Antibody changes against a DUF6907 domain-containing protein

The target, a DUF6907 domain-containing protein from Streptosporangium: MSETVPPPAPCPKWCVADHTADTPGQRIHLAYVGPFSGPGEVMLRYAQADTADGRTPVVVHLSFLSEGRRYLTDIDWPIAMDWSRILAGLDIRSLGEFAAALGKVAERTMGGEA

The starting antibody Fv, numbered sequentially along each chain: VH: QVQLQESGPGLVKPSETLSLTCTVSGGSVGSRKATWGWIRQPPGKGLEWIGSIVSGEPIFYNPSLKSRVTISVDTSKNQFSLKMNSMTAADTAVYYCARLLLRGSDVERLSFTYIVYYWGQGTLVTVSS VL: QSALTQPPSVSGAPGQRVAISCTGSSAFSLRGKDVHWYQQLPRTAPKLLIYGNSRRASGVPDRFSGSQSGTSASLVITGLQPEDEADYFCQSSEDKVPYVVFGTGTKVTVL

Structure prediction before any mutation:
Amino acid sequence: MSETVPPPAPCPKWCVADHTADTPGQRIHLAYVGPFSGPGEVMLRYAQADTADGRTPVVVHLSFLSEGRRYLTDIDWPIAMDWSRILAGLDIRSLGEFAAALGKVAERTMGGEA
Amino acid sequence: QVQLQESGPGLVKPSETLSLTCTVSGGSVGSRKATWGWIRQPPGKGLEWIGSIVSGEPIFYNPSLKSRVTISVDTSKNQFSLKMNSMTAADTAVYYCARLLLRGSDVERLSFTYIVYYWGQGTLVTVSS
Amino acid sequence: QSALTQPPSVSGAPGQRVAISCTGSSAFSLRGKDVHWYQQLPRTAPKLLIYGNSRRASGVPDRFSGSQSGTSASLVITGLQPEDEADYFCQSSEDKVPYVVFGTGTKVTVL
């Protein structure tokens, strides 16, 4: 007889994944926000796993399309909270200036990397 | 136990809008665990995913169709719907509604997949030219 | 633009083994992704056959098996039977965005 695994913790309220066919001890909890209107089809997703060693911290993913390729970048949950407060405090002009500054910084790193 | 039934016109004129509805029984369209989708198949050809929705959550569309497709949910009638604008002869196909299963696939990568678990019977939509 | 390529047709006599490949492309790699398979009998809707690369859906005979090795996946039917004559589709999903991608389809003919 197989060893039994303890019942998994309750599914987080934010999760939209269907766990009906999941393997015990190998659940992934998922949710999406977006895509947001505009270039890049920007979206966020939350991900968290239930493993044999327990439930992992939530990882926030930023997903976006650039020049026909889809990128996925991890964001630490505390940093995502800081970004939320910072972006919500920007007016439209300041947001435009921040975007322009990001582009200039990215150009410097592209020029320095082959 | 979930059953899906497409309804709508079988004939659409070029440049007009297709409107299809899927009636769900044996499950709730409003569940946050339920993913509902539309898939089409031109006669004698392969399958193409159109888009998917979880009620109250983001809608995802096939990028090649996104500019002319709208998917919506009506929880009071336990239905979800497809609108597709600017129909052409190339859009002639059998249209299926479906229930998709969004699940994790690799806990170390935090990866996921969609499985098309329940399919409607399909409805042929012909675009006359 | 198909992202997943399958042979258009395969054939075999009753009792034989047939295999159907499902291959990614530069536009869509199967590396690290699950592949699912559907059987579509003539004039019917597809039905789930194999999921998670190798798991059989409920009621599917064990003569159907699936596997995935890096950039390609395979569906194998052993002990081929006349009722296995159908179209077979592979399907996967993007891992950076929840998009669904189907293969080009394979017609299995029982001789």

All structures here are predicted, and each outcome is computed from their interfaces rather than measured.

1. Q: What does heavy L102F/L110E do to the starting design? A: It ranks worse and is dropped. Heavy Leu102 originally rests on target Leu30, while heavy Leu110 fills a largely nonpolar target patch around Ala47, Ala49 and Val59. Burying a charged glutamate there is probably costly, but the variant cannot be placed reliably on the target, and either change could be responsible.

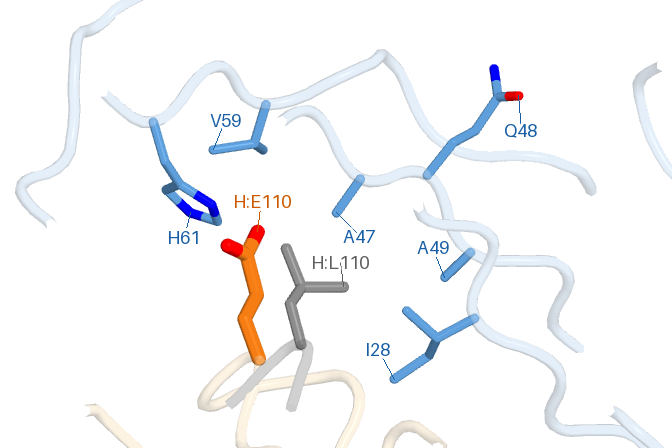
Heavy L110E near target Ala47, Ala49 and Val59, with the old side chain gray, the new one orange and target residues blue. Dashes in these pictures mark polar contacts in a single prediction; only those that persist from model to model count as bonds in the text.

2. Q: How does heavy I59V fare? A: It ranks about the same and is not kept. Isoleucine and valine both merely graze target Pro35, so the missing methyl group probably matters little.

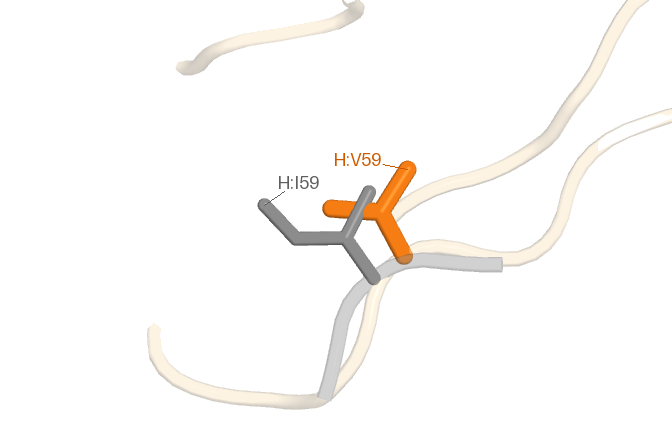
Heavy I59V, with no target residue close enough to be drawn.

3. Q: What follows from light Y51T? A: Predicted affinity is essentially unchanged, and tyrosine stays. Neither side chain at this framework position holds a steady contact with the target.

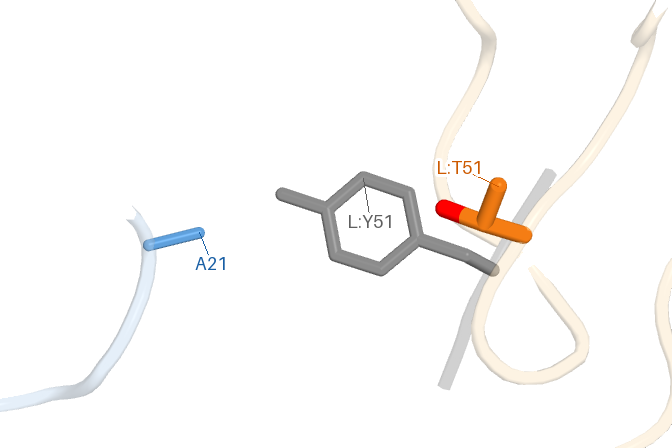
Light Y51T beside target Ala21.

4. Q: What about heavy D106S/light P98L? A: The predicted effect is neutral, and neither change is kept. Heavy residue 106 only brushes target Ile28 in either form. Leucine at light 98 takes over proline's contact with target Tyr32, suggesting that another nonpolar side chain can serve there.

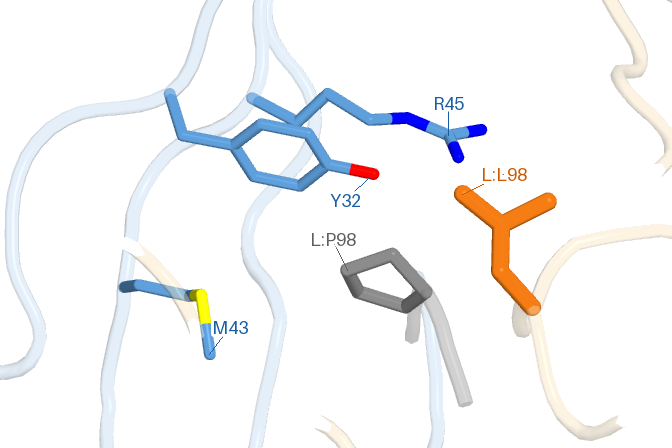
Light P98L with target Tyr32, Met43 and Arg45.

5. Q: How does heavy D106Y/light P98Q compare with the working design? A: It ranks worse and is discarded. Polar glutamine may suit the ring of target Tyr32 less than proline or leucine does, or tyrosine may be too bulky at heavy 106. No dependable model of the complex is available to settle this.

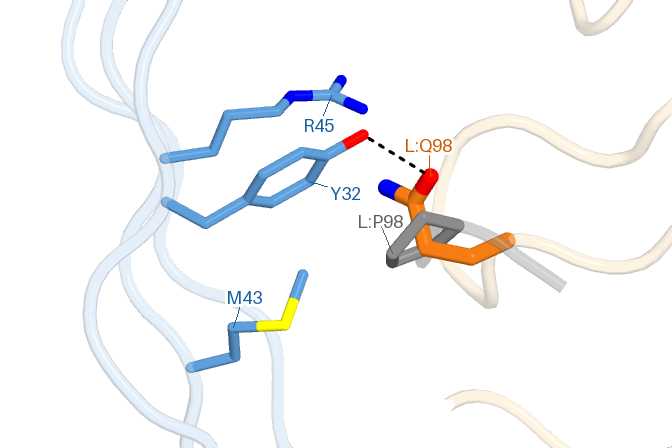
Light P98Q with target Tyr32, Met43 and Arg45.

6. Q: What happens with heavy P58N? A: Predicted affinity increases, and this becomes the working design. In CDR-H2, proline lies against target Tyr32, Val33 and Gly34. Asparagine still touches target Tyr32 and adds hydrogen bonds to its backbone and that of Gly34. An amide can pair with exposed backbone groups as proline's ring cannot, which likely outweighs losses elsewhere, including the salt bridge from heavy Arg103 to target Asp22.

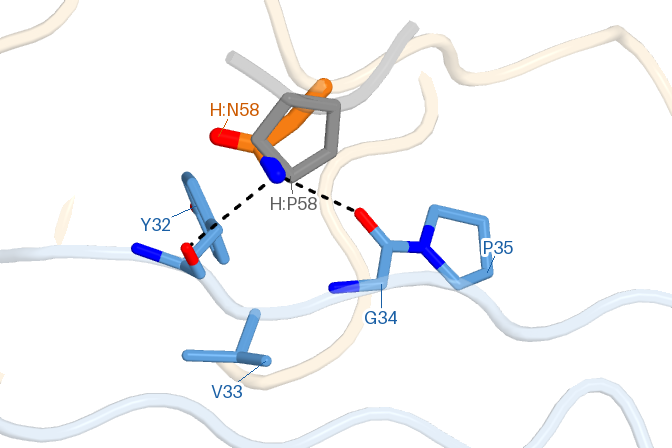
Heavy P58N alongside target Tyr32, Val33, Gly34 and Pro35.

7. Q: With heavy Asn58 in place, what does heavy L102F/L110E do? A: The predicted effect is strongly negative, so both leucines stay. Besides their nonpolar contacts, heavy Leu102 and Leu110 use their backbones to hydrogen-bond with target Asp18 and Arg45, respectively. Added bulk or charge may unseat this CDR-H3 loop, though the variant's placement is too uncertain to tell.

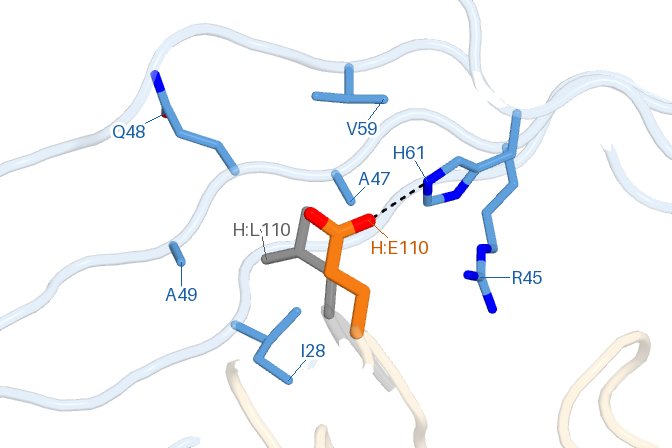
Heavy L110E among target Arg45, Ala47, Ala49 and Val59.

8. Q: What is the effect of heavy R32Q/D106G? A: The ranking hardly moves, and the pair is left out. Heavy Gln32 keeps arginine's hydrogen bond to the backbone of target Lys13 and adds one to that of Cys15, so a positive charge seems unnecessary here. Heavy Gly106, like the aspartate, only skims target Ile28.

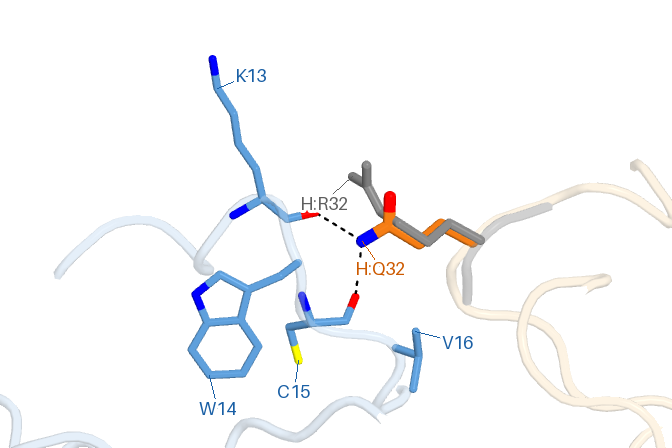
Heavy R32Q near target Lys13, Trp14, Cys15 and Val16.

9. Q: How does heavy S55V/V107L turn out? A: Predicted affinity decreases, and the working design stands. Heavy Ser55 touches target Val16, but valine does not, and neighbouring heavy Val54 loses that contact too. Heavy Leu107 meets target Gln26 and Ile28 as valine did. The looser fit around target Val16 is a plausible cause, although the changes are not tested separately.

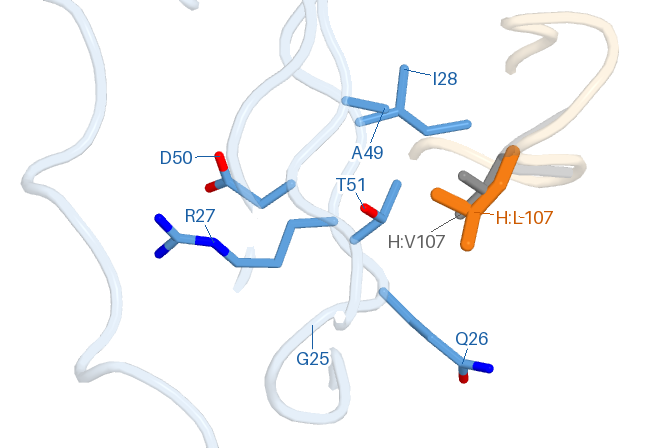
Heavy V107L with target Gln26, Ile28, Ala49 and Thr51.

10. Q: What comes of heavy L101E? A: It ranks about level and is not adopted. Leucine lies against target Asp18, and glutamate brings a like charge close to it. Repulsion would be expected, so the contacts do not explain this result.

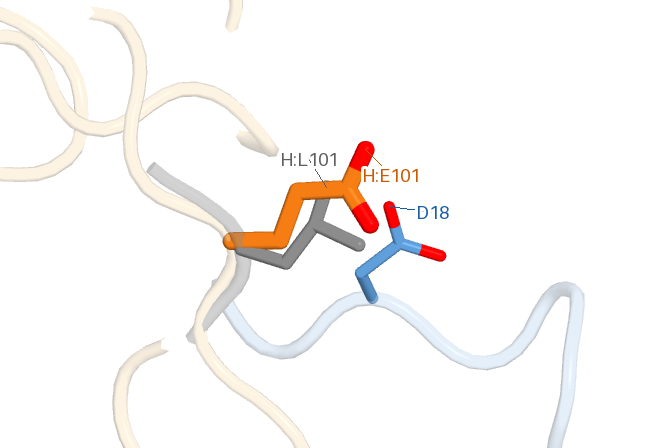
Heavy L101E next to target Asp18.

11. Q: And heavy K33L/D106V? A: This pair ranks far worse and is dropped. Heavy Lys33 lies on target Val16 and donates hydrogen bonds to the backbone of Cys15 and Ala17, which leucine's side chain cannot do. That loss is a likely cause, since heavy 106 tolerates serine and glycine. Still, the variant has no reliable placement, and valine may contribute.

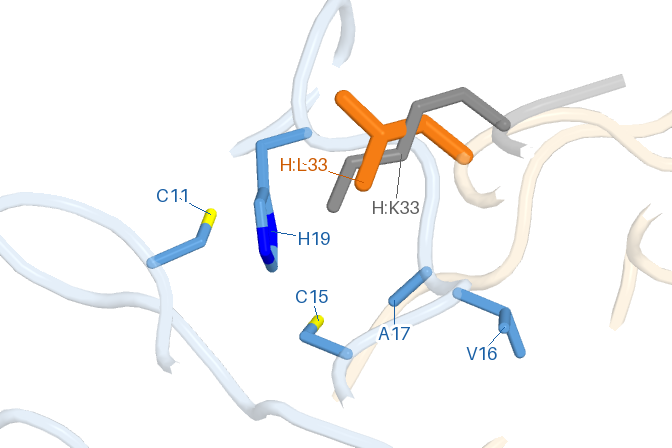
Heavy K33L near target Cys15, Val16 and Ala17.

12. Q: Where does heavy G104H/L110V land? A: The predicted effect is negative, and neither change is kept. Heavy His104 reaches target Asp22 and Ile28, where glycine made scant contact. Heavy Val110 keeps the backbone hydrogen bond to target Arg45 and touches His61, but gives up target Ala47, Gln48, Ala49 and Val59. Valine may be too short for this patch, though histidine could share the blame.

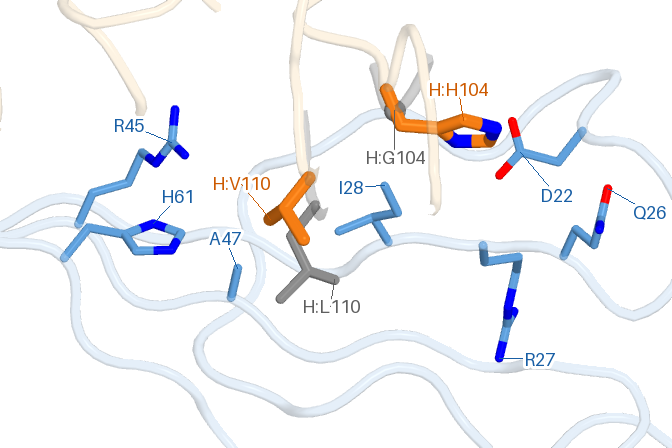
Heavy G104H/L110V with target Asp22, Ile28, Arg45, Ala47 and His61.

13. Q: What does heavy R103S/F112I bring? A: It ranks better, and both changes enter the working design. Heavy Ser103 stays against target Ala21 without arginine's hydrogen bond. Heavy Ile112 keeps phenylalanine's contacts with target Ile28 and Leu30 but not with His29 and Arg45. Nearby, new backbone hydrogen bonds link heavy Gly104 to target Asp22 and Thr23, and heavy Val107 to target Gln26. Together, the smaller side chains may let CDR-H3 settle closer.

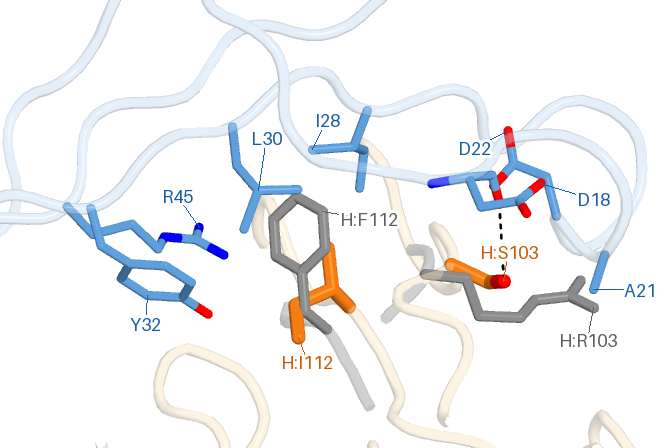
Heavy R103S/F112I with target Ala21, Asp22, Ile28 and Leu30.

14. Q: What results from light K96L/V97P? A: The predicted effect is positive, and the pair is carried forward. Light Leu96 retains lysine's contacts with target Arg45, His61 and Leu72 and gains a backbone hydrogen bond to Ser63. Light Pro97 stays on target Arg70 but leaves Met43. Light Asp95 now forms a salt bridge with target Arg45, and heavy Ser103 hydrogen-bonds to target Asp22. Removing a positive charge near the target's arginines may help, as may stiffening CDR-L3 with proline.

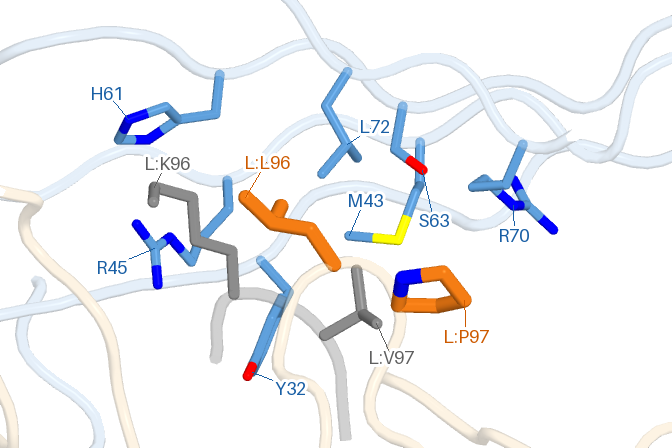
Light K96L/V97P with target Arg45, His61, Ser63, Arg70 and Leu72.

15. Q: How does the working design respond to heavy R32I/L101V? A: Predicted affinity holds roughly steady, and the pair is not kept. Heavy Ile32 trades the hydrogen bond to the backbone of target Lys13 for contact with Trp14, perhaps an even exchange. Heavy Val101 rests on target Asp18, which leucine now only grazes.

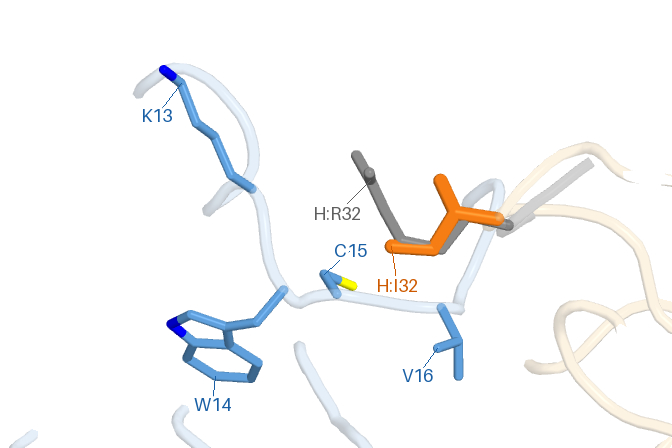
Heavy R32I beside target Lys13 and Trp14.

16. Q: What does heavy Y114F do? A: It ranks about the same, so tyrosine remains. Removing the hydroxyl costs a hydrogen bond to target Tyr32, but the backbone of light Asp95 gains one to that residue, which may compensate.

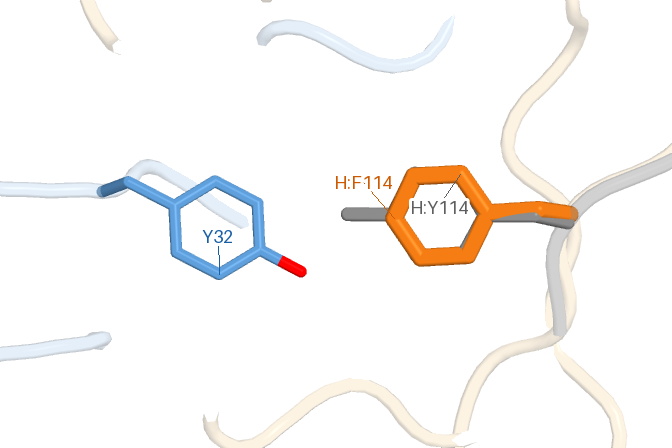
Heavy Y114F near target Tyr32.

The best design overall carries heavy P58N/R103S/F112I and light K96L/V97P. It ranks far better than the start, with moderate confidence in its predicted interface.

Its sequence: VH: QVQLQESGPGLVKPSETLSLTCTVSGGSVGSRKATWGWIRQPPGKGLEWIGSIVSGENIFYNPSLKSRVTISVDTSKNQFSLKMNSMTAADTAVYYCARLLLSGSDVERLSITYIVYYWGQGTLVTVSS VL: QSALTQPPSVSGAPGQRVAISCTGSSAFSLRGKDVHWYQQLPRTAPKLLIYGNSRRASGVPDRFSGSQSGTSASLVITGLQPEDEADYFCQSSEDLPPYVVFGTGTKVTVL

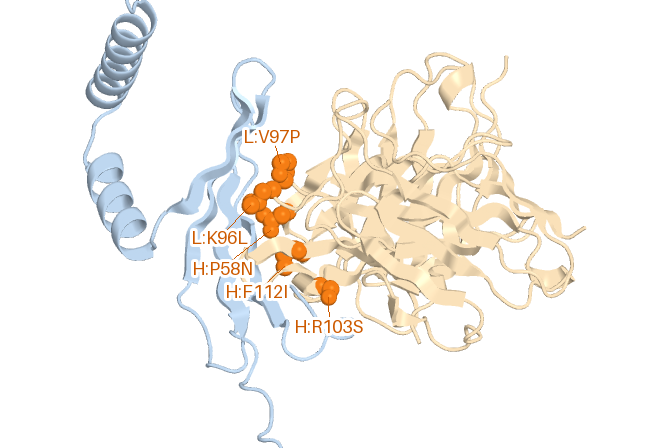
The final complex, with the target pale blue, the binder pale orange and side chains that differ from the start as orange spheres.

Against this target, the predictions favor aliphatic side chains along its strands: heavy Leu102, Val107 and Ile112 around target Ile28 and Leu30, and heavy Leu110 over target Ala47, Ala49 and Val59. Where the target exposes backbone, they favor hydrogen-bonding side chains, most clearly heavy Asn58 and probably heavy Lys33. Heavy Phe60 covers target Tyr32 and Met43, while heavy Arg99, heavy Lys66 and light Asp95 complement the charges of target Asp18, Glu41 and Arg45, though these binder positions go untested.

Heavy Ser103 with Ile112, and light Leu96 with Pro97, are favored as pairs. Also on the evidence of paired changes, the predictions argue against charging or shortening heavy Leu110, removing the amine of heavy Lys33, or loosening the fit around target Val16.